The target is nicotinamide riboside kinase from Burkholderiales.

Target sequence: MTPSLPAGCVIALVGAESTGKTELARAIAQRLQDRGTPTTLVSEYLREWCEREGRTPRPDEQQAIADEQTRRIAAAAASGVVVADTTALMTAVYSEQLFADTSLHEAALAAQRRYAITLLTALDLPWVADDMRDGPHARQPTDTLVRAALTGARLSYAVVHGSGGERLANAWNAINSIAGNEGRARASGSRSGSESKPVSWSWPCEKCSDPECEHKLFSDLIARRD

Starting binder sequence: MSEEEREREIRREYRRELRRIKREVVRAQNGGEEDVERAIREVRRLLERLERMYEKYKENRRFRLIFMGFKYNMHLLLEFLESLRRR

Folding the sequences together gives this model.
Amino acid sequence: MTPSLPAGCVIALVGAESTGKTELARAIAQRLQDRGTPTTLVSEYLREWCEREGRTPRPDEQQAIADEQTRRIAAAAASGVVVADTTALMTAVYSEQLFADTSLHEAALAAQRRYAITLLTALDLPWVADDMRDGPHARQPTDTLVRAALTGARLSYAVVHGSGGERLANAWNAINSIAGNEGRARASGSRSGSESKPVSWSWPCEKCSDPECEHKLFSDLIARRD
Amino acid sequence: MSEEEREREIRREYRRELRRIKREVVRAQNGGEEDVERAIREVRRLLERLERMYEKYKENRRFRLIFMGFKYNMHLLLEFLESLRRR
Repeated sequence: MTPSLPAGCVIALVGAESTGKTELARAIAQRLQDRGTPTTLVSEYLREWCEREGRTPRPDEQQAIADEQTRRIAAAAASGVVVADTTALMTAVYSEQLFADTSLHEAALAAQRRYAITLLTALDLPWVADDMRDGPHARQPTDTLVRAALTGARLSYAVVHGSGGERLANAWNAINSIAGNEGRARASGSRSGSESKPVSWSWPCEKCSDPECEHKLFSDLIARRD
Repeated sequence: MSEEEREREIRREYRRELRRIKREVVRAQNGGEEDVERAIREVRRLLERLERMYEKYKENRRFRLIFMGFKYNMHLLLEFLESLRRR
């Protein structure tokens, strides 16, 4: 099924590093193009900036980077559907994580609100009682900050689970579900890829209710479901 | 009050909230659309409180990590509940 997406529609991908966001963005854009939807992929400007400057940005450089990402998305949207390999929101989240600076959030969320579809690439990790903040590449704090920003602003988003072709199928079905509800009155709750197991929940240890608690067999429960 | 005593109070309050929300979630799993929406509202309300506590304590690394963990778990729970809405 090919979603009905009007020109100017932006499908925005957000998520922690190393979650395969760029590969998924390319795959979505390619499939839309193959099916006759004029589509532009807008790459992550921060990556271009870092390659050009040979370093990571200072705190005072973050706003301009976020603004350029937003401008590129808007420019591309003038001529068709856009798949955005991230948005200014990720710059805002990284600025908060690295510099404790939340000054970019308001503008980033205002821009994010204009995008028709927001996809979050999942870590596919349960909370564990290890030190998830170790090292400069801690991904669970980043994922939490993205979800907090979207939830606090009351912005809808779909979480994309899985890997490889399964992930593309899940993303495609999420896009179709969102677009289909507007155009076809189809029932919500169609499962991505049919028969894939849904995200499941298991409660933290009842004895302590501590997210850092390791004596519960939490990881085994999740692993058996997969 | 020592950091250890403060942490125990923080965790005690969170456990109380978690038990309350667990009852709502169990009802939602066995109930209809209104039960799911009520559970979602309760989790969102807890997330709002957790955001305020995170902002209050984030300069203390120990408490920052504790509240980040609580927020992560509640966002996963929110995602689960929203999957029930789509059924």

All structures and binding outcomes here are computed predictions, not measurements.

## Round 1: Y72L

The binder edit Y72L ranks far worse than the starting design. Y72, on binder helix 3, lies against the target's W127 and Q140 and hydrogen bonds to the backbone of target L125. With leucine there, the binder cannot be placed reliably. Leucine has neither the ring nor the hydroxyl, so the site probably needs one or both. The starting design remains the current lead.

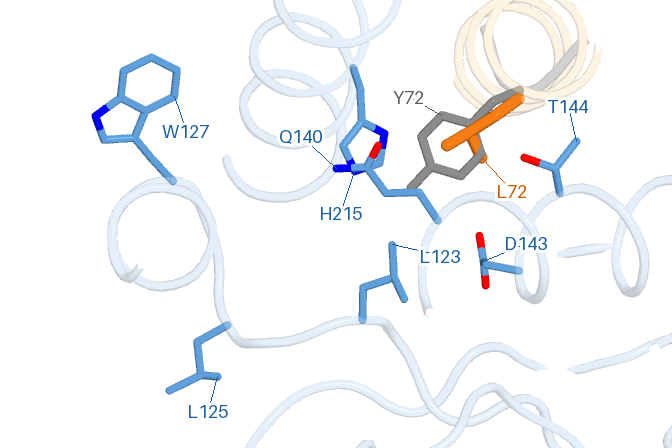
Y72L near target L125, W127 and Q140, with the old side chain in gray, the new one in orange and target residues in blue. The close-ups each come from a single predicted structure, whose polar contacts are dashed; the text counts only contacts that most of the models share.

## Round 2: H75Y

H75Y ranks better and becomes the current lead. The histidine, also on helix 3, rests on R147 and T151 of a target helix. Tyrosine keeps those partners and adds the target's T144 and A148, so the larger ring plausibly covers this surface more fully.

The pose also shifts, which may contribute. Binder Y14 and L18 reach target E214 and binder Y72 reaches target L123, while binder E79 leaves target V199.

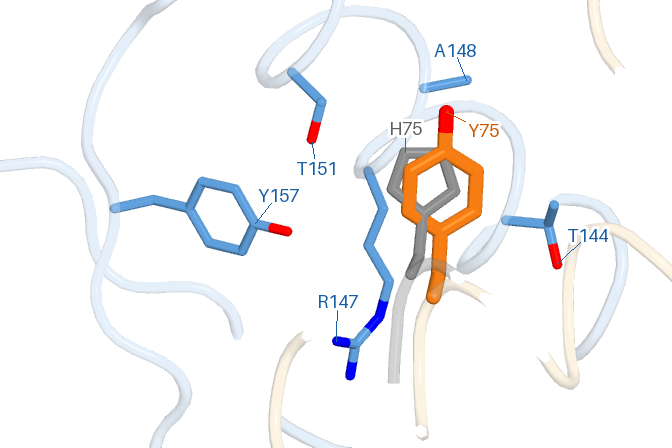
H75Y beside target T144, R147, A148 and T151.

## Round 3: L77A

With L77A, the design ranks worse and the edit is dropped. L77 on helix 3 leans on target W201, whereas the alanine meets target F218 in a shifted pose. Binder K22 gains hydrogen bonds to the target, but binder Y72 loses its bond to target L125 and binder F80 comes off W201. The cost may lie in this rearrangement as much as in the smaller side chain.

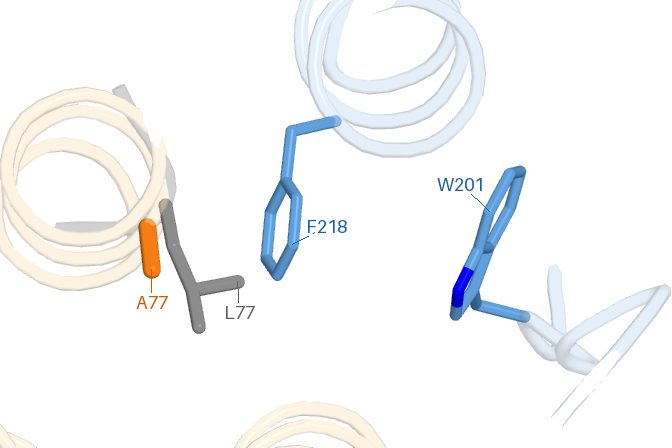
L77A with target W201 and F218.

## Round 4: M68F/Y75F/F80H

M68F/Y75F/F80H, all on helix 3, ranks far worse than the current lead. Binder F68 keeps methionine's contacts with target P141, T144 and L145 and adds M132, while binder F75 has the same partners as the tyrosine.

The clearest change is at binder position 80, where the more polar histidine leaves the target's V199, S200 and W201 for I222 as the pose moves. That makes F80H a suspect, though the edits are not tested separately.

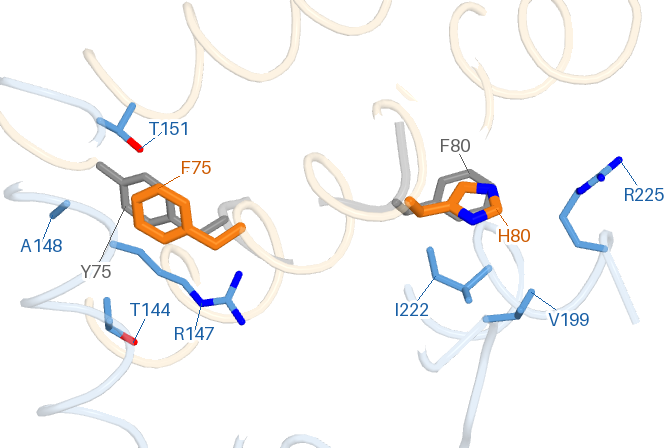
Y75F and F80H among target T144, R147, A148, T151, V199 and I222.

## Round 5: M68I/Y72M/N73Y

M68I/Y72M/N73Y also ranks far worse, with no dependable binding mode. Methionine at binder position 72 cannot reproduce tyrosine's hydrogen bond to target L125, echoing round 1. The set also puts a beta-branched residue where binder M68 meets target P141, T144 and L145, and a large ring where binder N73 only grazes target W127. Any of these could contribute.

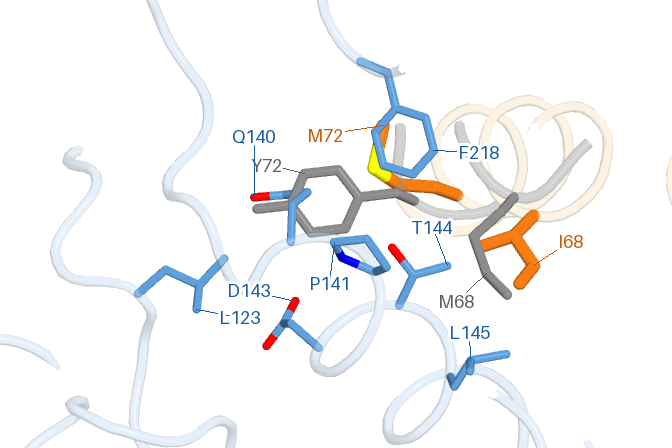
Y72M and M68I near target L123, Q140, P141, T144 and L145.

## Round 6: K22N/R64Q/E79V

The design carrying K22N/R64Q/E79V ranks far worse, and its position on the target is uncertain. In the current lead, K22 on binder helix 1 lies against target W203, and binder R64 forms a salt bridge with target D134. Binder E79 pairs with target R147, hydrogen bonds to H161 and touches V159. The replacements are all neutral, so losing the salt bridges is a reasonable, if unproven, explanation.

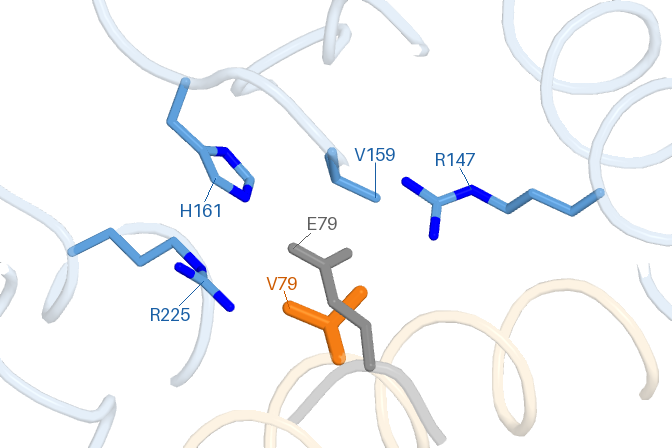
E79V laid onto the earlier design's pose, near target R147, V159 and H161.

## Round 7: E33R/Y54H/L77I

E33R/Y54H/L77I ranks far worse. On binder helix 2, position 33 has no lasting target contact before or after, and position 54 loses its faint contact with target E96 and L145. Binder I77 trades target W201 for W127 and F218 as the pose shifts. Isoleucine is as hydrophobic as leucine but branches closer to the backbone, so shape may matter, although these contacts do not clearly account for so large a drop.

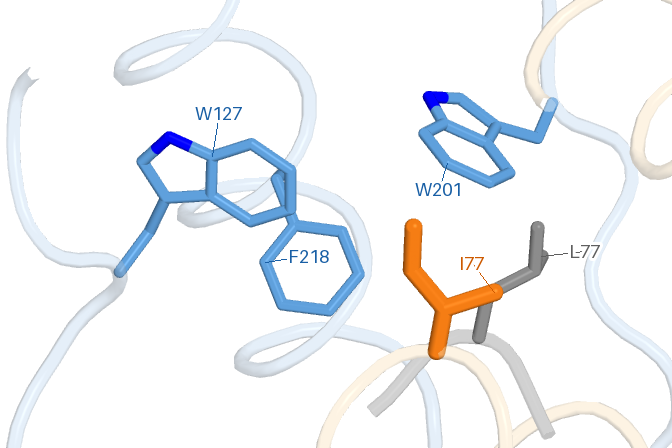
L77I with target W127, W201 and F218.

## Round 8: R15Y/L76F/R86Y

R15Y/L76F/R86Y ranks far worse and yields no trustworthy pose. The original contacts are modest: binder R15 brushes target D210, binder L76 brushes target R147, and binder R86 rests on target S192. Aromatic rings may fit these polar surroundings poorly, but the old contacts say little about the cause.

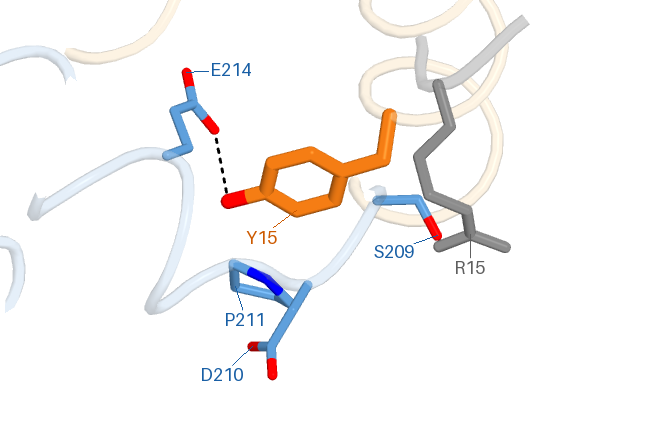
R15Y near target S209, D210, P211 and E214.

## Round 9: Q29M/Y75E/F80Y

After Q29M/Y75E/F80Y, the design ranks far worse and has no settled placement. Binder Q29 has no consistent target partner in the current lead. Y75E removes the ring lying across target T144, R147, A148 and T151, and the chance of a charge pair with R147 evidently does not rescue the set. F80Y adds a hydroxyl beside target V199, S200 and W201, where it may lack room or a partner.

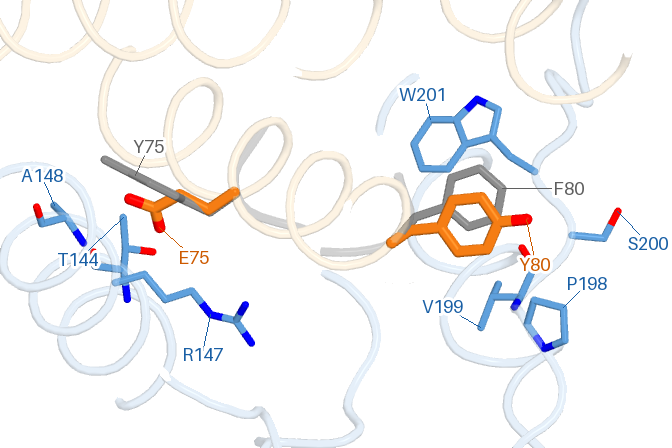
F80Y and Y75E laid onto the earlier design's pose, near target T144, R147, A148, V199, S200 and W201.

## Round 10: Y75M/L77Y/F80Q

Y75M/L77Y/F80Q likewise ranks far worse, leaving the pose unresolved. The binder loses its ring against the target helix at position 75 and its ring against target V199 to W201 at position 80. Binder position 77, next to W201, gets bulkier. Flexible methionine and polar glutamine are probably poor substitutes for flat aromatic faces, but the blame cannot be divided.

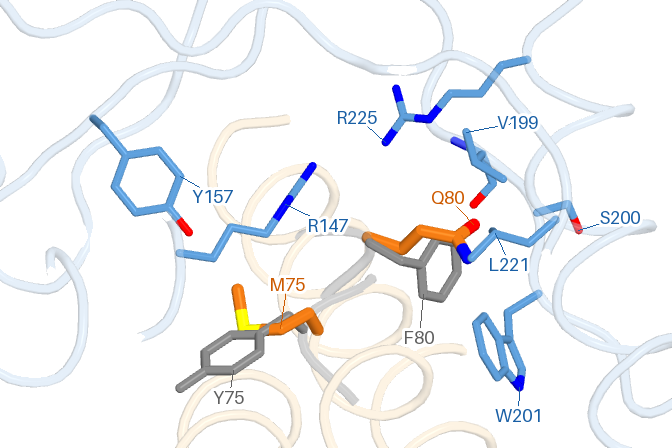
F80Q and Y75M laid onto the earlier design's pose, near target R147, Y157, V199, S200 and W201.

## Round 11: G69Y

On its own, G69Y ranks far worse. G69 on binder helix 3 sits just within reach of target W127, while the tyrosine contacts target P211 in a shifted pose. Binder R11 and Y14 pick up target S209 and binder Y54 hydrogen bonds to target E96, but binder Y14 and L18 lose target E214. Glycine may allow a close approach that a large ring disturbs.

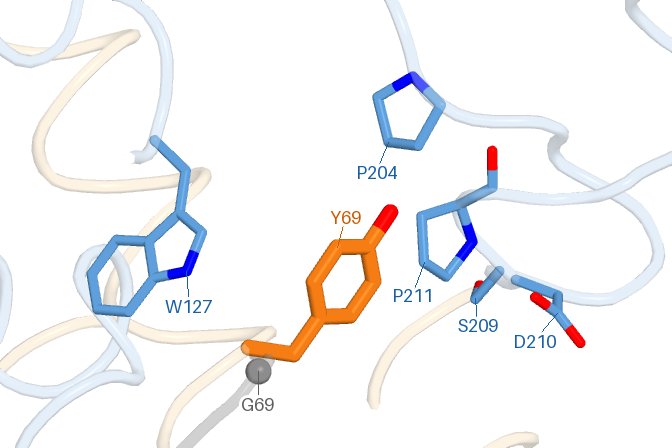
G69Y with target W127, P204, S209, D210 and P211.

## Round 12: K22N/N73Y/F80Y

K22N/N73Y/F80Y ranks far worse, and no convincing complex emerges. K22N shortens the side chain lying on target W203, N73Y adds bulk beside target W127, and F80Y makes the ring on target V199 to W201 more polar. Each has appeared in another set that ranks far worse, but never alone, so the cause stays open.

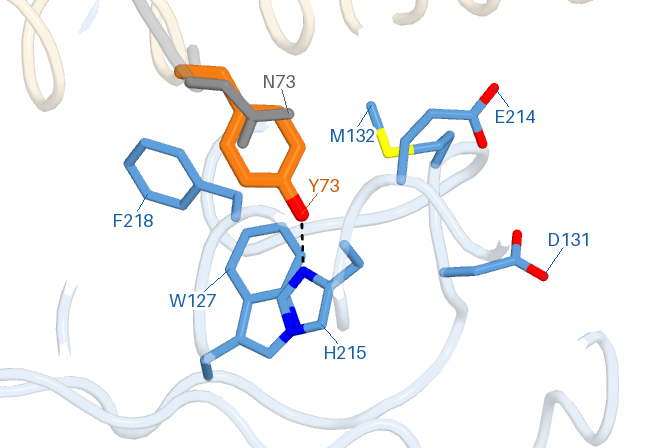
N73Y near target W127, D131, M132, E214, H215 and F218.

## Round 13: N73V

The single edit N73V ranks far worse. The asparagine makes only glancing contact with target W127, and the valine instead meets target P211. The pose moves, costing binder R61 and R64 their salt bridges with target D134, and binder L18 its contact with target E214. A lightly contacting residue can apparently still influence how the whole helix sits.

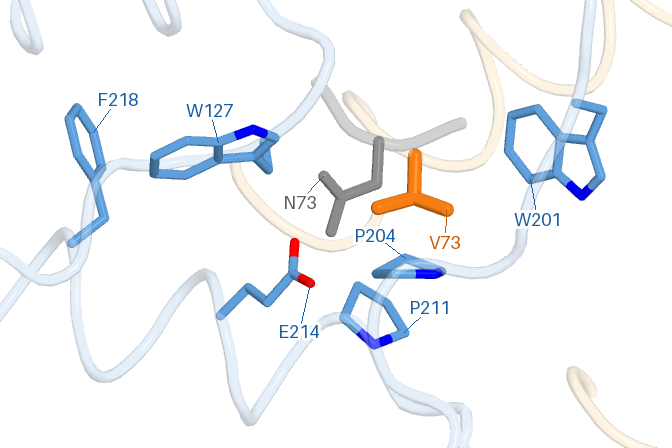
N73V with target W127, W201, P204 and P211.

## Round 14: R44L/L77F/E79A

R44L/L77F/E79A ranks far worse, without a reliable docking position. Binder R44 only skims target T151, and L77F puts a larger side chain against target W201. E79A removes the carboxylate that engages target R147 and H161. Together with round 6, this suggests the glutamate matters, though other edits accompany its loss both times.

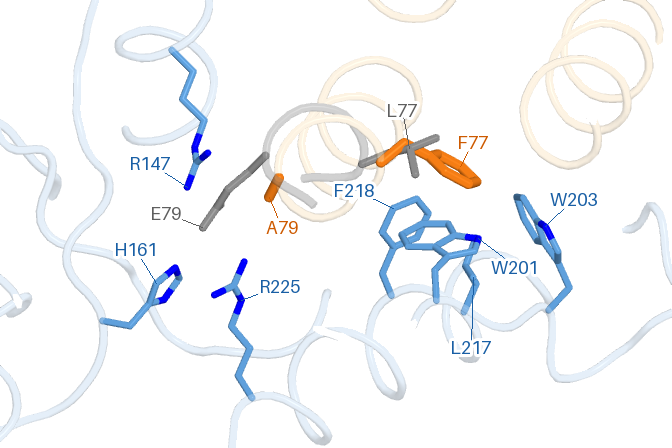
E79A and L77F laid onto the earlier design's pose, near target R147, H161, W201 and W203.

## Round 15: Y54W/R64K/N73E

With Y54W/R64K/N73E, the design ranks far worse and again cannot be placed with confidence. Y54W enlarges a residue at the fringe of target E96 and L145. R64K keeps the positive charge that pairs with target D134 but changes its reach and geometry. N73E puts a negative charge beside target W127, and is a plausible contributor given the sensitivity seen in round 13.

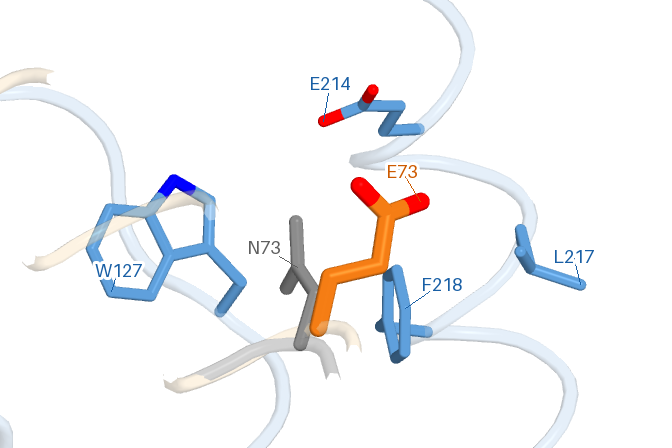
N73E laid onto the earlier design's pose, near target W127, E214, L217 and F218.

## Round 16: V26E/M68L/S83N

V26E/M68L/S83N ranks better, and all three edits join H75Y in the current lead. Binder position 26 goes from no stable contact to a light touch on target W203. Binder L68 keeps target T144 and L145 and exchanges P141 for M132, still a largely nonpolar setting.

Binder S83 only skirts target P198 and V199, whereas N83 lies against target R191 and S192 and hydrogen bonds to S192, including its backbone. An amide suits such a polar loop, but no edit can be credited individually. The pose shifts too: binder L18 gains target W127, binder Q29 gains target S200, and binder Y72 swaps target L123 and W127 for V128.

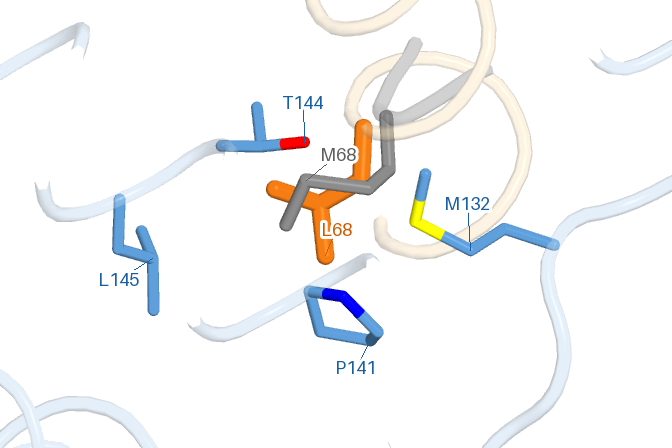
M68L with target M132, P141, T144 and L145.

## Round 17: E33R/K71M/L77A

E33R/K71M/L77A ranks about the same as the current lead and is not kept. Binder position 33 stays off the target, and binder M71 rests on target T144 as the lysine does, suggesting that this contact needs no charge.

Binder A77 retains both of leucine's partners, target W201 and W203, unlike in round 3, where it leaves W201. The value of leucine therefore seems to depend on the pose and the other edits. Elsewhere, binder Q29 loses target S200 and W201, while binder Y54 gains a hydrogen bond to target E96.

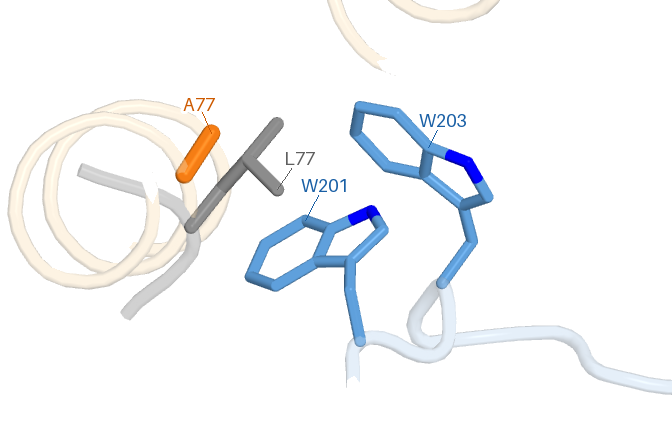
L77A with target W201 and W203.

## Round 18: Q29E/G69Y/L77A

Q29E/G69Y/L77A ranks worse, so the current lead stands. Binder Q29 lies on target S200 and W201 and hydrogen bonds to the W201 backbone. Glutamate, which lacks the amide's hydrogen bond donor, holds neither residue. Binder A77 keeps W201 but loses target W203.

Binder Y69 presses on target M132, which the glycine only approaches. In the shifted pose, binder L68 trades M132 for P141, and binder R64 loses its salt bridge with target D134. This fits the idea that bulk at position 69 unseats its neighbors, though all three edits may contribute.

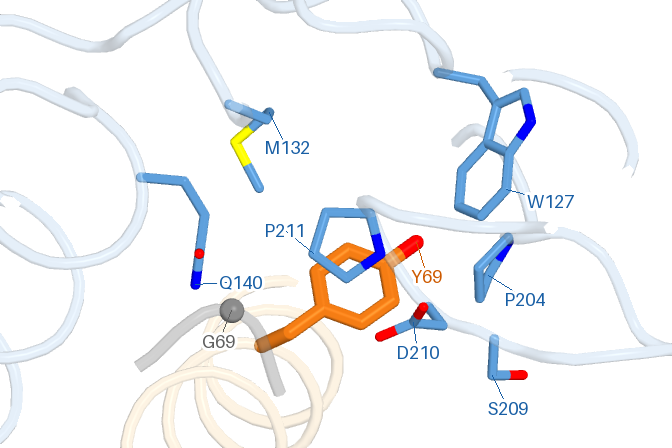
G69Y near target W127, M132, Q140 and P211.

## The final design and what the target wants

The best design comes from round 16, carries V26E/M68L/H75Y/S83N, and ranks far better than the start, with a confidently predicted interface.

Final binder sequence: MSEEEREREIRREYRRELRRIKREVERAQNGGEEDVERAIREVRRLLERLERMYEKYKENRRFRLIFLGFKYNMYLLLEFLENLRRR

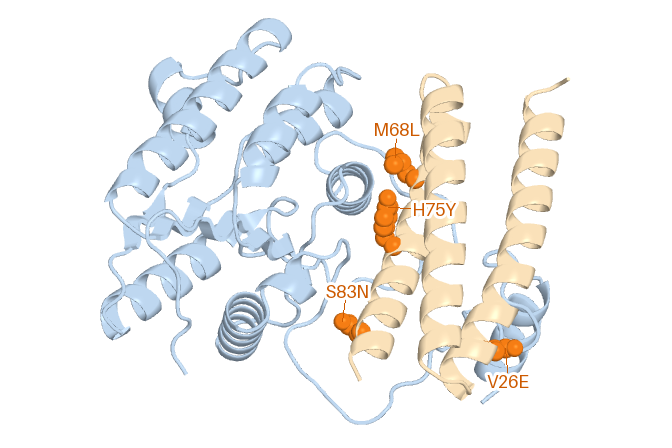
The whole final complex, with the target in pale blue, the binder in pale orange and side chains that differ from the start as orange spheres.

The predictions favor an interface carried mainly by binder helix 3. Single edits give the firmest guidance: tyrosine at binder position 72 to bond with the backbone of target L125, tyrosine at 75 to cover the target helix from T144 to T151, glycine at 69, and asparagine at 73, which now bonds to the backbone of target V128.

Grouped edits and modelled contacts suggest the rest. They favor leucine at binder position 68 against target M132, T144 and L145, and phenylalanine at 80 against target V199 to W201. Target W201 and W203 are covered by binder V25 and L77, helped by L18, K22 and Q29 from helix 1. Leucine is the safest choice at 77, though alanine is tolerated in one combination. Around this core, the predictions favor matched polar groups: binder E79 for target R147 and H161, binder R61 and R64 for target D134, and binder N83 for target S192.

The changes to avoid, on these predictions, are bulk at binder position 69, valine at 73 and loss of the tyrosine at 72. More tentatively, they also argue against removing the ring at 75, making 80 more polar or neutralizing 79.